Engineering an antibody Fv against a plasmid stabilization system protein

The target is a plasmid stabilization system protein from Flavobacteriaceae: MEIIWTRSARLTYIEVLENLKKRWTKKEMKNFNNLTNQLLEKIKNKQVTHPFANDKIGIRKGIVHKNVSLFYQEDRVNNKIYLVTFFNNRMNPKSLKKLLK

The starting Fv, numbered sequentially along each chain, is: VH: EVQLQESGPSLVKPSQTLSLTCSVTGDSITSHFWSWIRKFPGNKLEYMGYIDTSGSTDYHPSLKSRISITRDTSKNQYYLQLNSVTTEDTATYYCARLTYGYWGQGTSVTVSS VL: DIVLTQSPATLSVTPGDSVSLSCRASQSVLLLLHWYQQKSHESPRLLIKYEDQRESGIPSRFSGSGSGTDFTLSINSVETEDFGMYFCQQIFDFSLTFGGGTKLEIK

A model of the two together, with the target as the first chain:
Amino acid sequence: MEIIWTRSARLTYIEVLENLKKRWTKKEMKNFNNLTNQLLEKIKNKQVTHPFANDKIGIRKGIVHKNVSLFYQEDRVNNKIYLVTFFNNRMNPKSLKKLLK
Amino acid sequence: EVQLQESGPSLVKPSQTLSLTCSVTGDSITSHFWSWIRKFPGNKLEYMGYIDTSGSTDYHPSLKSRISITRDTSKNQYYLQLNSVTTEDTATYYCARLTYGYWGQGTSVTVSS
Amino acid sequence: DIVLTQSPATLSVTPGDSVSLSCRASQSVLLLLHWYQQKSHESPRLLIKYEDQRESGIPSRFSGSGSGTDFTLSINSVETEDFGMYFCQQIFDFSLTFGGGTKLEIK
Repeated sequence: MEIIWTRSARLTYIEVLENLKKRWTKKEMKNFNNLTNQLLEKIKNKQVTHPFANDKIGIRKGIVHKNVSLFYQEDRVNNKIYLVTFFNNRMNPKSLKKLLK
Repeated sequence: EVQLQESGPSLVKPSQTLSLTCSVTGDSITSHFWSWIRKFPGNKLEYMGYIDTSGSTDYHPSLKSRISITRDTSKNQYYLQLNSVTTEDTATYYCARLTYGYWGQGTSVTVSS
Repeated sequence: DIVLTQSPATLSVTPGDSVSLSCRASQSVLLLLHWYQQKSHESPRLLIKYEDQRESGIPSRFSGSGSGTDFTLSINSVETEDFGMYFCQQIFDFSLTFGGGTKLEIK
């Protein structure tokens, strides 16, 4: 499986990190980045299957950290995983509304 | 516009302490992370450490035993102290605001007897 | 510790050529990589942040791409003002390491 970062996933990951810099220590930030790497490896290697957040368009929700989720979509035909967005409970929910339609 | 400027001696003797000042204008030093970076002869860049918004510091492990970064918020300045210098500490020293591309001009420091 | 390996060490080119500079990380740093330019007697200048985001005021001939461990800075149609050193920097952890640099020089 190949991991594909959509523009939205890139921007929301950066937004999560910049928000966390205001409150978290170096150790917590490093741990968050490591947890993201670990989750992506498990998804890439099919070591985990997450529940659907929207089964009509095939969006699944994984947990990176207790307050941060990853929404992603599997394209089994092309052997690809599209990272759709990272969501922190403190972020604007507008982007999440589209995923939950 | 954010501007940073380094000041301090250009020559330091081995075993002494190198002390540098970064003067910041156009931004408050309590609003961002502020770092020291040096460039060795041969064009190698080394991140040295930073001071965060709360005044807490973090240092590169190779320097941790002899580096100190402090600040004076009333002067909007932050400082580098590097103890027990050797000729291997000869470099151009930069102050920089972390991750946003604002750097001082750099100051050349030679460690020589 | 995260090691960044830049290659080649030197690129000799003629103005107008298009070039690619490589930065390889010893582990995945996600998209957490920056690119800097440093000309003689100048401070480093941030070109690209977070792998592919061009900094304000940077010409569109500069672009970044990559995947976790392999990153590329591309310069489309090199101009005489582009000659100098190029460094990548990882911001994945707080060691904030730089690559060894690539020198872009006139042929």

All structures and binding changes here are computed predictions, not measurements.

The first round combines light L31Y and light F92L, and the resulting complex is likely far looser than the starting one. Light Leu31 lies against target Trp5, Arg10 and Ile14, while light Phe92 covers target Asn33, Asn34 and Asn37. The variant has no reliably predicted position on the target. Tyrosine may crowd the first site, or leucine may cover the second too thinly. The starting design remains the parent sequence, on which new mutations are made.

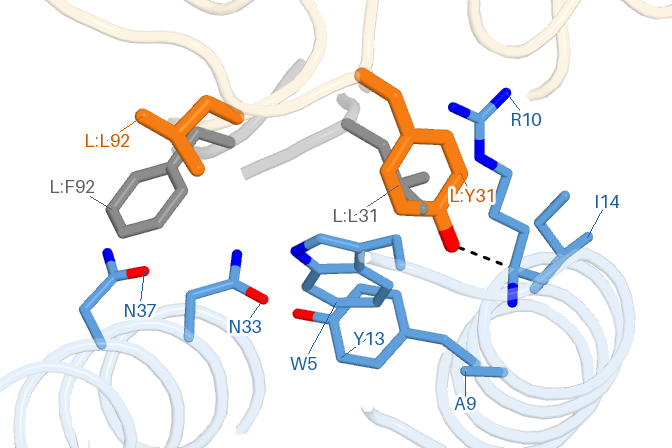
Light L31Y and F92L are shown near target Trp5, Arg10, Ile14, Asn33 and Asn37, with old side chains gray, new ones orange and target residues blue. Only one of the repeated predictions is pictured each time, with dashes for its possible hydrogen bonds; the text follows the consensus of the predictions, so the two can differ.

With heavy D58S and light L30N, predicted binding weakens sharply. In the parent sequence, heavy Asp58 forms a salt bridge with target Lys26, and light Leu30 nestles among target Trp5, Tyr13, Asn33, Thr36 and Asn37. Serine removes the charge, while asparagine puts a polar amide beside aromatic rings. Either could explain why no dependable arrangement emerges, and both are discarded.

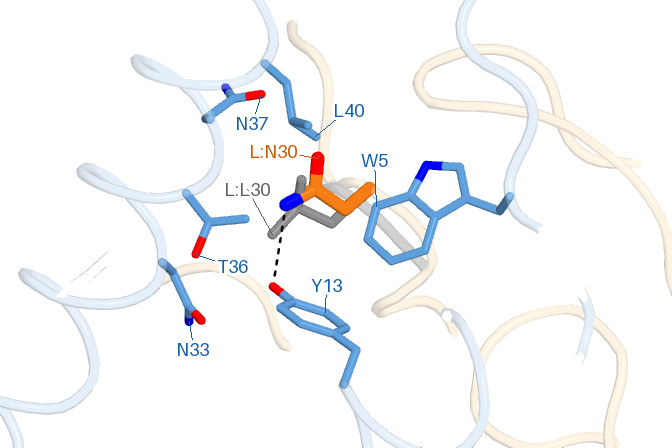
Light L30N is shown among target Trp5, Tyr13, Asn33, Thr36 and Asn37.

In the variant with heavy D58L and light L30D, the modelled interaction is greatly weakened. Leucine cannot pair with the charge of target Lys26, and burying aspartate beside target Trp5 and Tyr13 would mean stripping water from a carboxylate. The binder's placement is again uncertain, and the parent sequence stands.

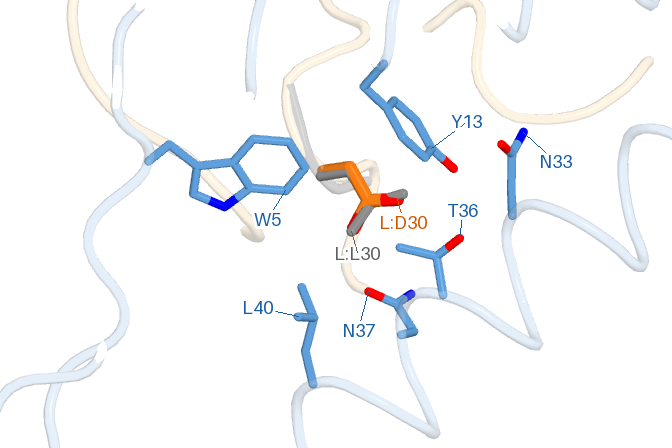
Light L30D is superimposed on the parent's pose near target Trp5, Tyr13 and Asn37.

Introduced together, light L30Q and light L31H are a large setback for predicted binding. Light Gln30 hydrogen bonds to target Trp5 and Asn37, but light His31 retains only Trp5 of its former target partners. The binder shifts, gaining heavy-chain contacts with target Glu18 and Lys21 while light Leu32 leaves target Leu17. Hydrogen bonds from light Ser28 to target Asn37 and from light Tyr50 to target Glu18 also disappear. The new contacts apparently cannot replace the original fit, and neither mutation is kept.

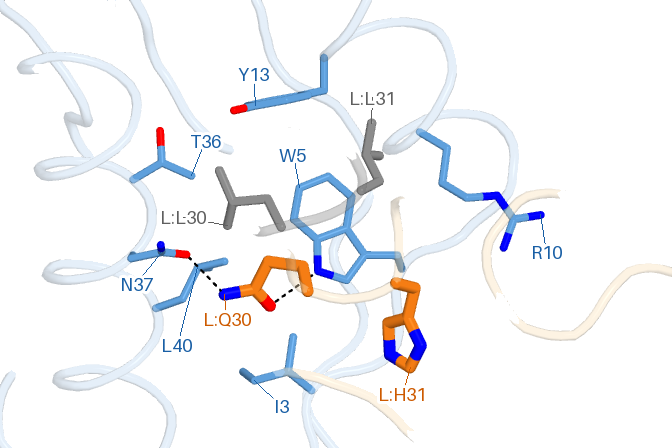
Light L30Q and L31H appear with target Trp5, Arg10, Tyr13, Asn37 and Leu40.

The complex bearing heavy T99D and light F94I is likely much looser than that of the parent sequence. Heavy Thr99 only grazes target Lys21, whereas light Phe94 rests on target Lys26 and Met29. An aspartate near a lysine might seem attractive, but proximity does not guarantee a salt bridge. Without a trustworthy structure the cause stays open, and the pair is dropped.

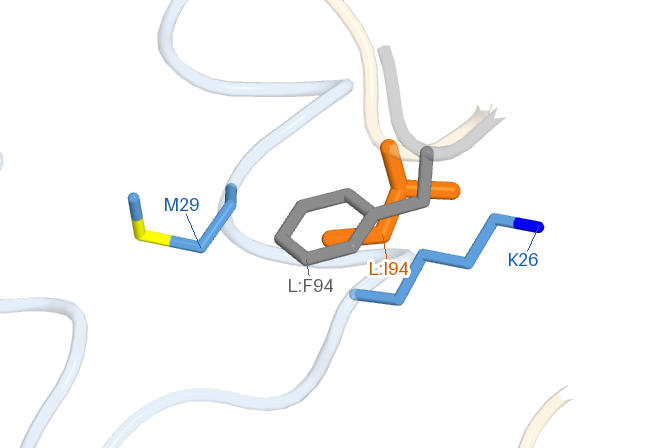
Light F94I is overlaid on the parent's pose beside target Lys26 and Met29.

With light Q53I and light F92Y, predicted binding improves. Light residue 53 stays peripheral, brushing target Leu11 and Ile14 before and after. Light Tyr92 preserves the ring's packing on target Asn33, Asn34 and Asn37 and adds hydrogen bonds along this stretch of helix. A ring with a hydroxyl suits an amide-rich surface and plausibly supplies the gain, although the round does not separate the mutations. Both enter the parent sequence.

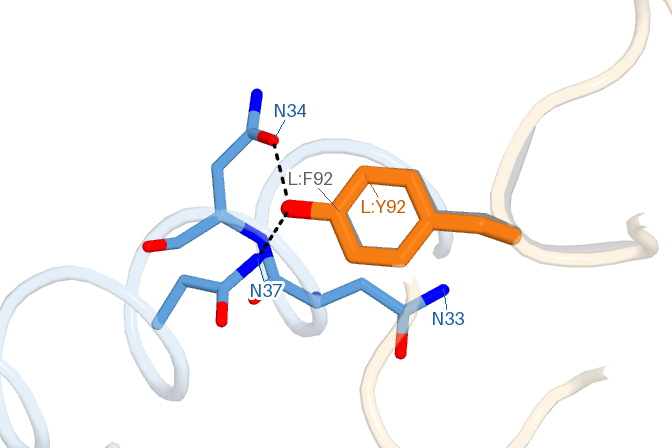
Light F92Y is shown against target Asn33, Asn34 and Asn37.

In the variant with light L31N and light Y92S, the computed interaction is severely weakened. Asparagine offers a polar group where light Leu31 meets target Trp5 and Ile14, and serine is probably too short to span the target asparagines as light Tyr92 does. No convincing complex is predicted, so the parent sequence is unchanged.

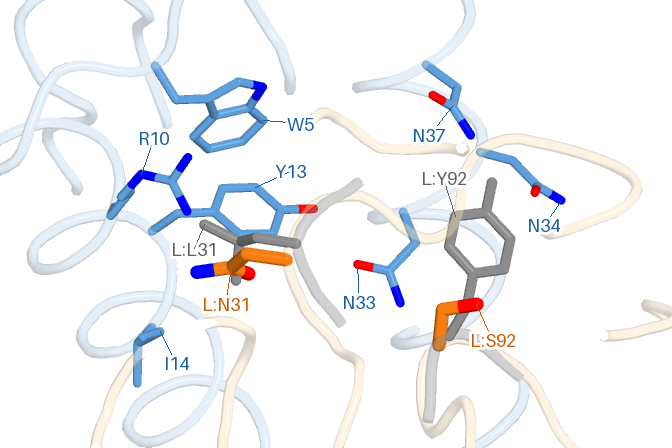
Light Y92S and L31N are laid onto the parent's pose with target Trp5, Ile14, Asn33, Asn34 and Asn37.

Light Y50W with light F94Q is a major setback for expected binding. Light Tyr50 both leans on target Ile14 and hydrogen bonds to target Glu18, a combination that the bulkier tryptophan may not reproduce. Glutamine meanwhile removes the ring beside target Lys26 and Met29. The variant cannot be placed with confidence and is set aside.

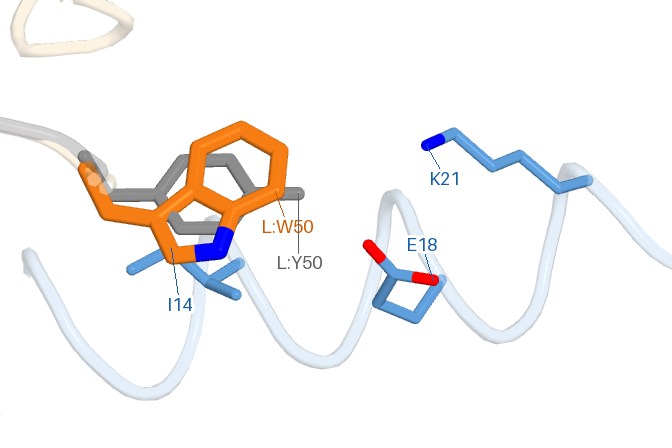
Light Y50W is superimposed on the parent's pose near target Ile14, Glu18 and Lys21.

The complex carrying light Y50N and light F94W is likely far looser than the parent's. Light Asn50 still contacts target Ile14 but lacks the bond to target Glu18. Light Trp94, despite its size, keeps target Lys26 and loses Met29. The salt bridge between light Asp52 and target Arg7 also goes. These losses may add up, and neither mutation is retained.

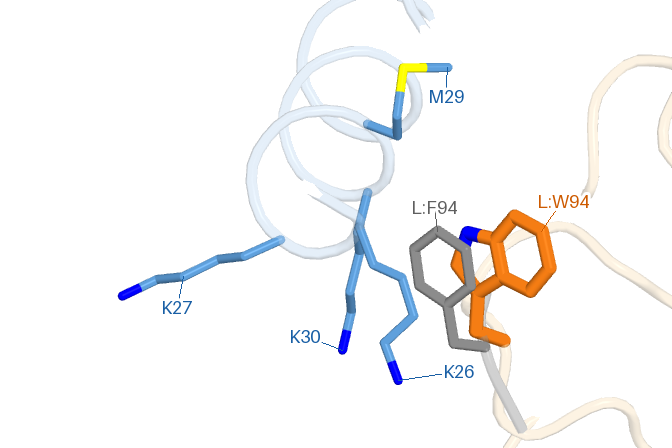
Light F94W appears beside target Lys26, Lys27, Met29 and Lys30.

With light Y92F and light F94I, modelled binding weakens. Removing the hydroxyl costs the side-chain hydrogen bonds to the target asparagines, and light Ile94 reaches target Lys26 but not Met29. The pair is rejected. Its decline is milder than when light F94I accompanies heavy T99D, hinting that the aspartate contributes to that earlier result, though the parents differ.

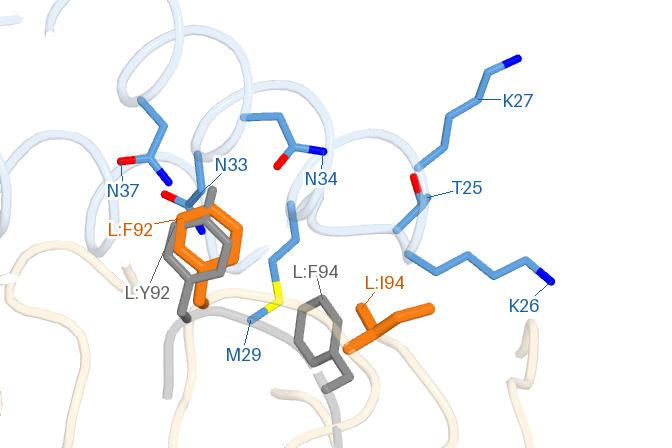
Light Y92F and F94I are shown with target Lys26, Met29, Asn33, Asn34 and Asn37.

In the variant with light Y50W and light D93G, the predicted interaction is much weaker, with no well-defined binding geometry. Tryptophan again replaces the tyrosine that bonds to target Glu18. Glycine removes the side chain lying against target Lys30 and may make the loop more flexible. Both variants containing light Y50W fare poorly, but neither isolates it. The parent sequence stays.

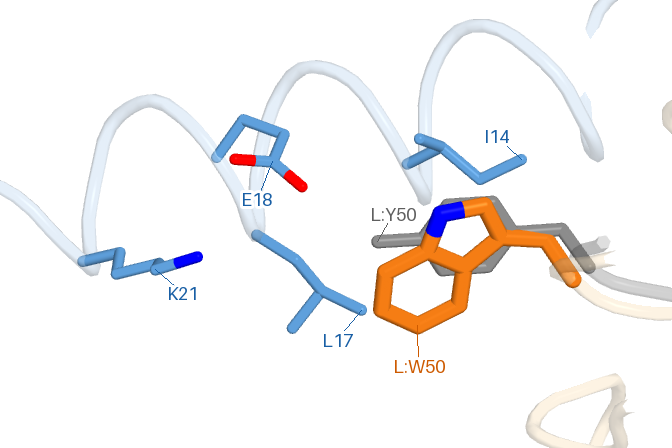
Light Y50W is shown near target Ile14, Leu17, Glu18 and Lys21.

Introduced into this binder, light L31I and light I91S are an improvement for predicted binding. Light Ile31 keeps target Trp5, Arg10 and Ile14 as neighbors, changing shape while remaining aliphatic. Light Ile91 has no consistent target contact, and its serine replacement just reaches target Asn33. Light Asp52 loses its salt bridge to target Arg7, so the contacts do not readily explain the gain. Both mutations are carried forward.

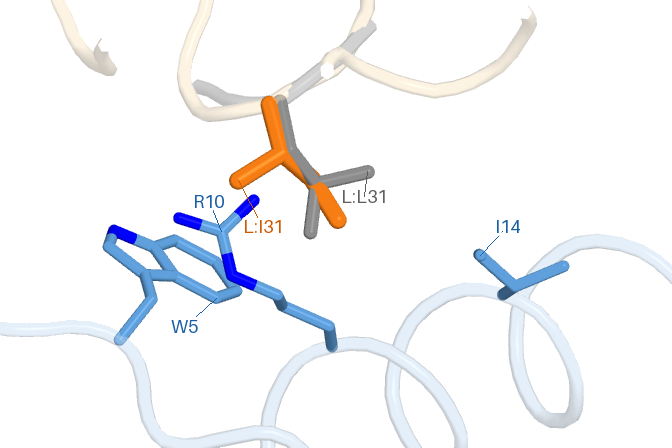
Light L31I sits among target Trp5, Arg10 and Ile14.

The complex with heavy L98T and light E51A is likely tighter than that of the parent sequence. Heavy residue 98 makes no lasting target contact in either form. Light Ala51 gives up a salt bridge to target Arg10, but the backbone of light Gly66 now hydrogen bonds to that arginine. Light Ser67 also meets target Trp5, and light Phe94 meets target Lys30. The smaller alanine may let the surfaces settle together, or the heavy mutation may act indirectly. Both join the parent sequence.

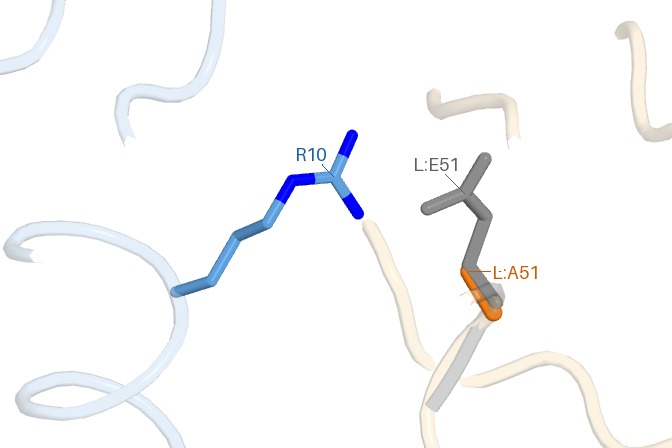
Light E51A is shown beside target Arg10.

With light L30F and light F94E, computed binding weakens. Light Phe30 keeps the leucine's neighbors and adds target Leu40, while light Glu94 lies against target Lys30 without forming a salt bridge. Elsewhere, heavy Asp58 disengages from target Lys26, and light Ser28 loses its backbone hydrogen bond to target Asn37. The larger ring may displace its own loop even as it touches more of the target. Neither mutation is adopted.

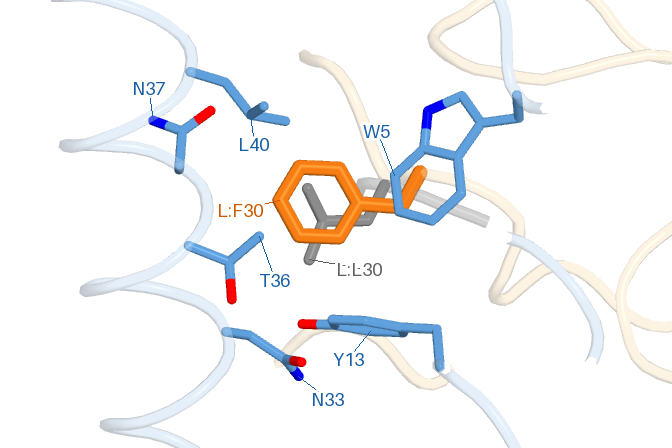
Light L30F appears among target Trp5, Tyr13, Thr36, Asn37 and Leu40.

In the variant with heavy S54D and light F94T, the predicted interaction is strengthened. Heavy Asp54 gains only a glancing contact with target Thr25. Light Thr94 fits against target Lys26, Lys27 and Lys30, where the parent's phenylalanine meets only Lys30. Heavy Asp58 loses its salt bridge to target Lys26, but the backbone of light Ser91 now bonds to that lysine, light Asp93 forms a salt bridge with target Lys30, and heavy Asp52 contacts target Thr25. A smaller side chain and added negative charge may both suit this lysine-rich patch. The pair is kept.

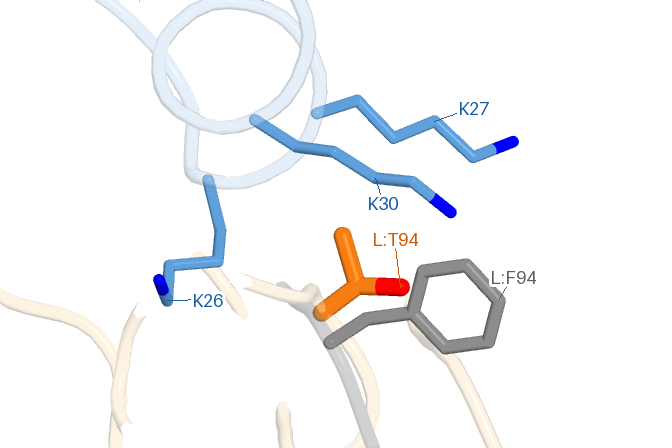
Light F94T is shown with target Lys26, Lys27 and Lys30.

Heavy F33D with light D52K is a large setback for modelled binding. In the parent sequence, heavy Phe33 lies along target Lys26, and light Asp52 forms salt bridges with target Arg10 and, once again, Arg7. The variant binds in a different predicted orientation, with heavy Asp33 taking over those arginines and light Lys52 merely skimming target Leu99. Charge repulsion at the old site and loss of the ring may both drive the move. Neither mutation is retained.

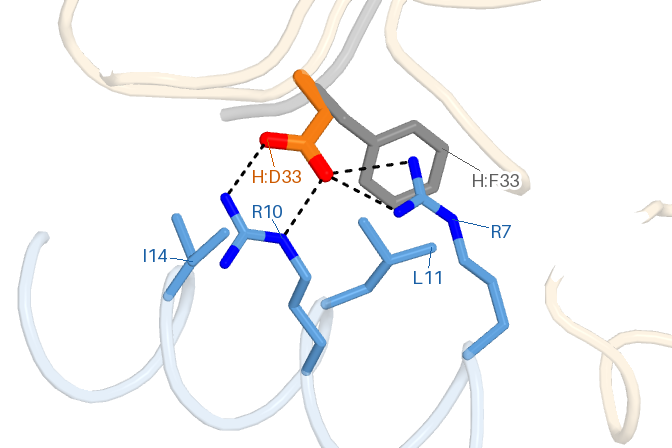
Heavy F33D is shown near target Arg7, Arg10, Leu11 and Ile14, with the parent binder laid onto the new pose.

The best design carries heavy S54D and L98T with light L31I, E51A, Q53I, I91S, F92Y and F94T. Its interface is confidently modelled, and it is predicted to bind far better than the starting design: VH: EVQLQESGPSLVKPSQTLSLTCSVTGDSITSHFWSWIRKFPGNKLEYMGYIDTDGSTDYHPSLKSRISITRDTSKNQYYLQLNSVTTEDTATYYCARTTYGYWGQGTSVTVSS VL: DIVLTQSPATLSVTPGDSVSLSCRASQSVLILLHWYQQKSHESPRLLIKYADIRESGIPSRFSGSGSGTDFTLSINSVETEDFGMYFCQQSYDTSLTFGGGTKLEIK

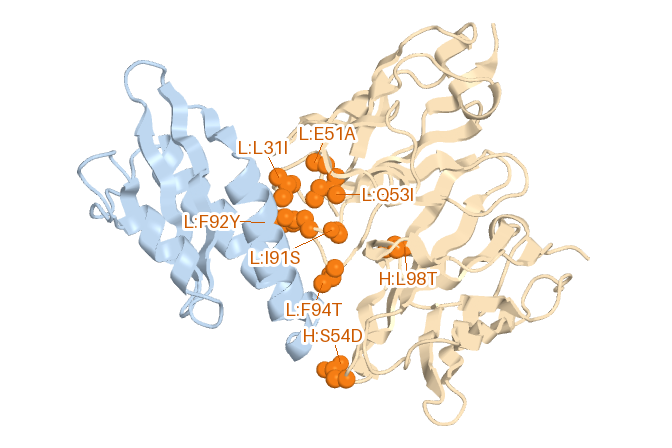
The final complex shows the target in pale blue and the binder in pale orange, with side chains that differ from the start as orange spheres.

The predictions favor an interface carried mainly by the light chain. At its center, aliphatic light Leu30, Ile31 and Leu32 cover target Trp5, Tyr13, Ile14 and Leu17. Beside them, tyrosines combine packing with hydrogen bonding: light Tyr50 at target Ile14 and Glu18, and light Tyr92 along target Asn33, Asn34 and Asn37, supported by light Ser28.

For the target's basic patches, the predictions favor well-placed acids, with light Asp52 at target Arg7 and Arg10 and light Asp93 at target Lys30. Heavy Phe33, Tyr50 and Asp52 help surround target Lys26. Small side chains at light 51, 91 and 94 accompany gains, even where a salt bridge is surrendered.

Because the mutations come in pairs, individual cautions remain inferences. The predictions argue against polar or aromatic replacements at light 30 and 31, replacing the tyrosines at light 50 and 92, acids at heavy 33 and 99, and a positive charge at light 52, facing the target's arginines.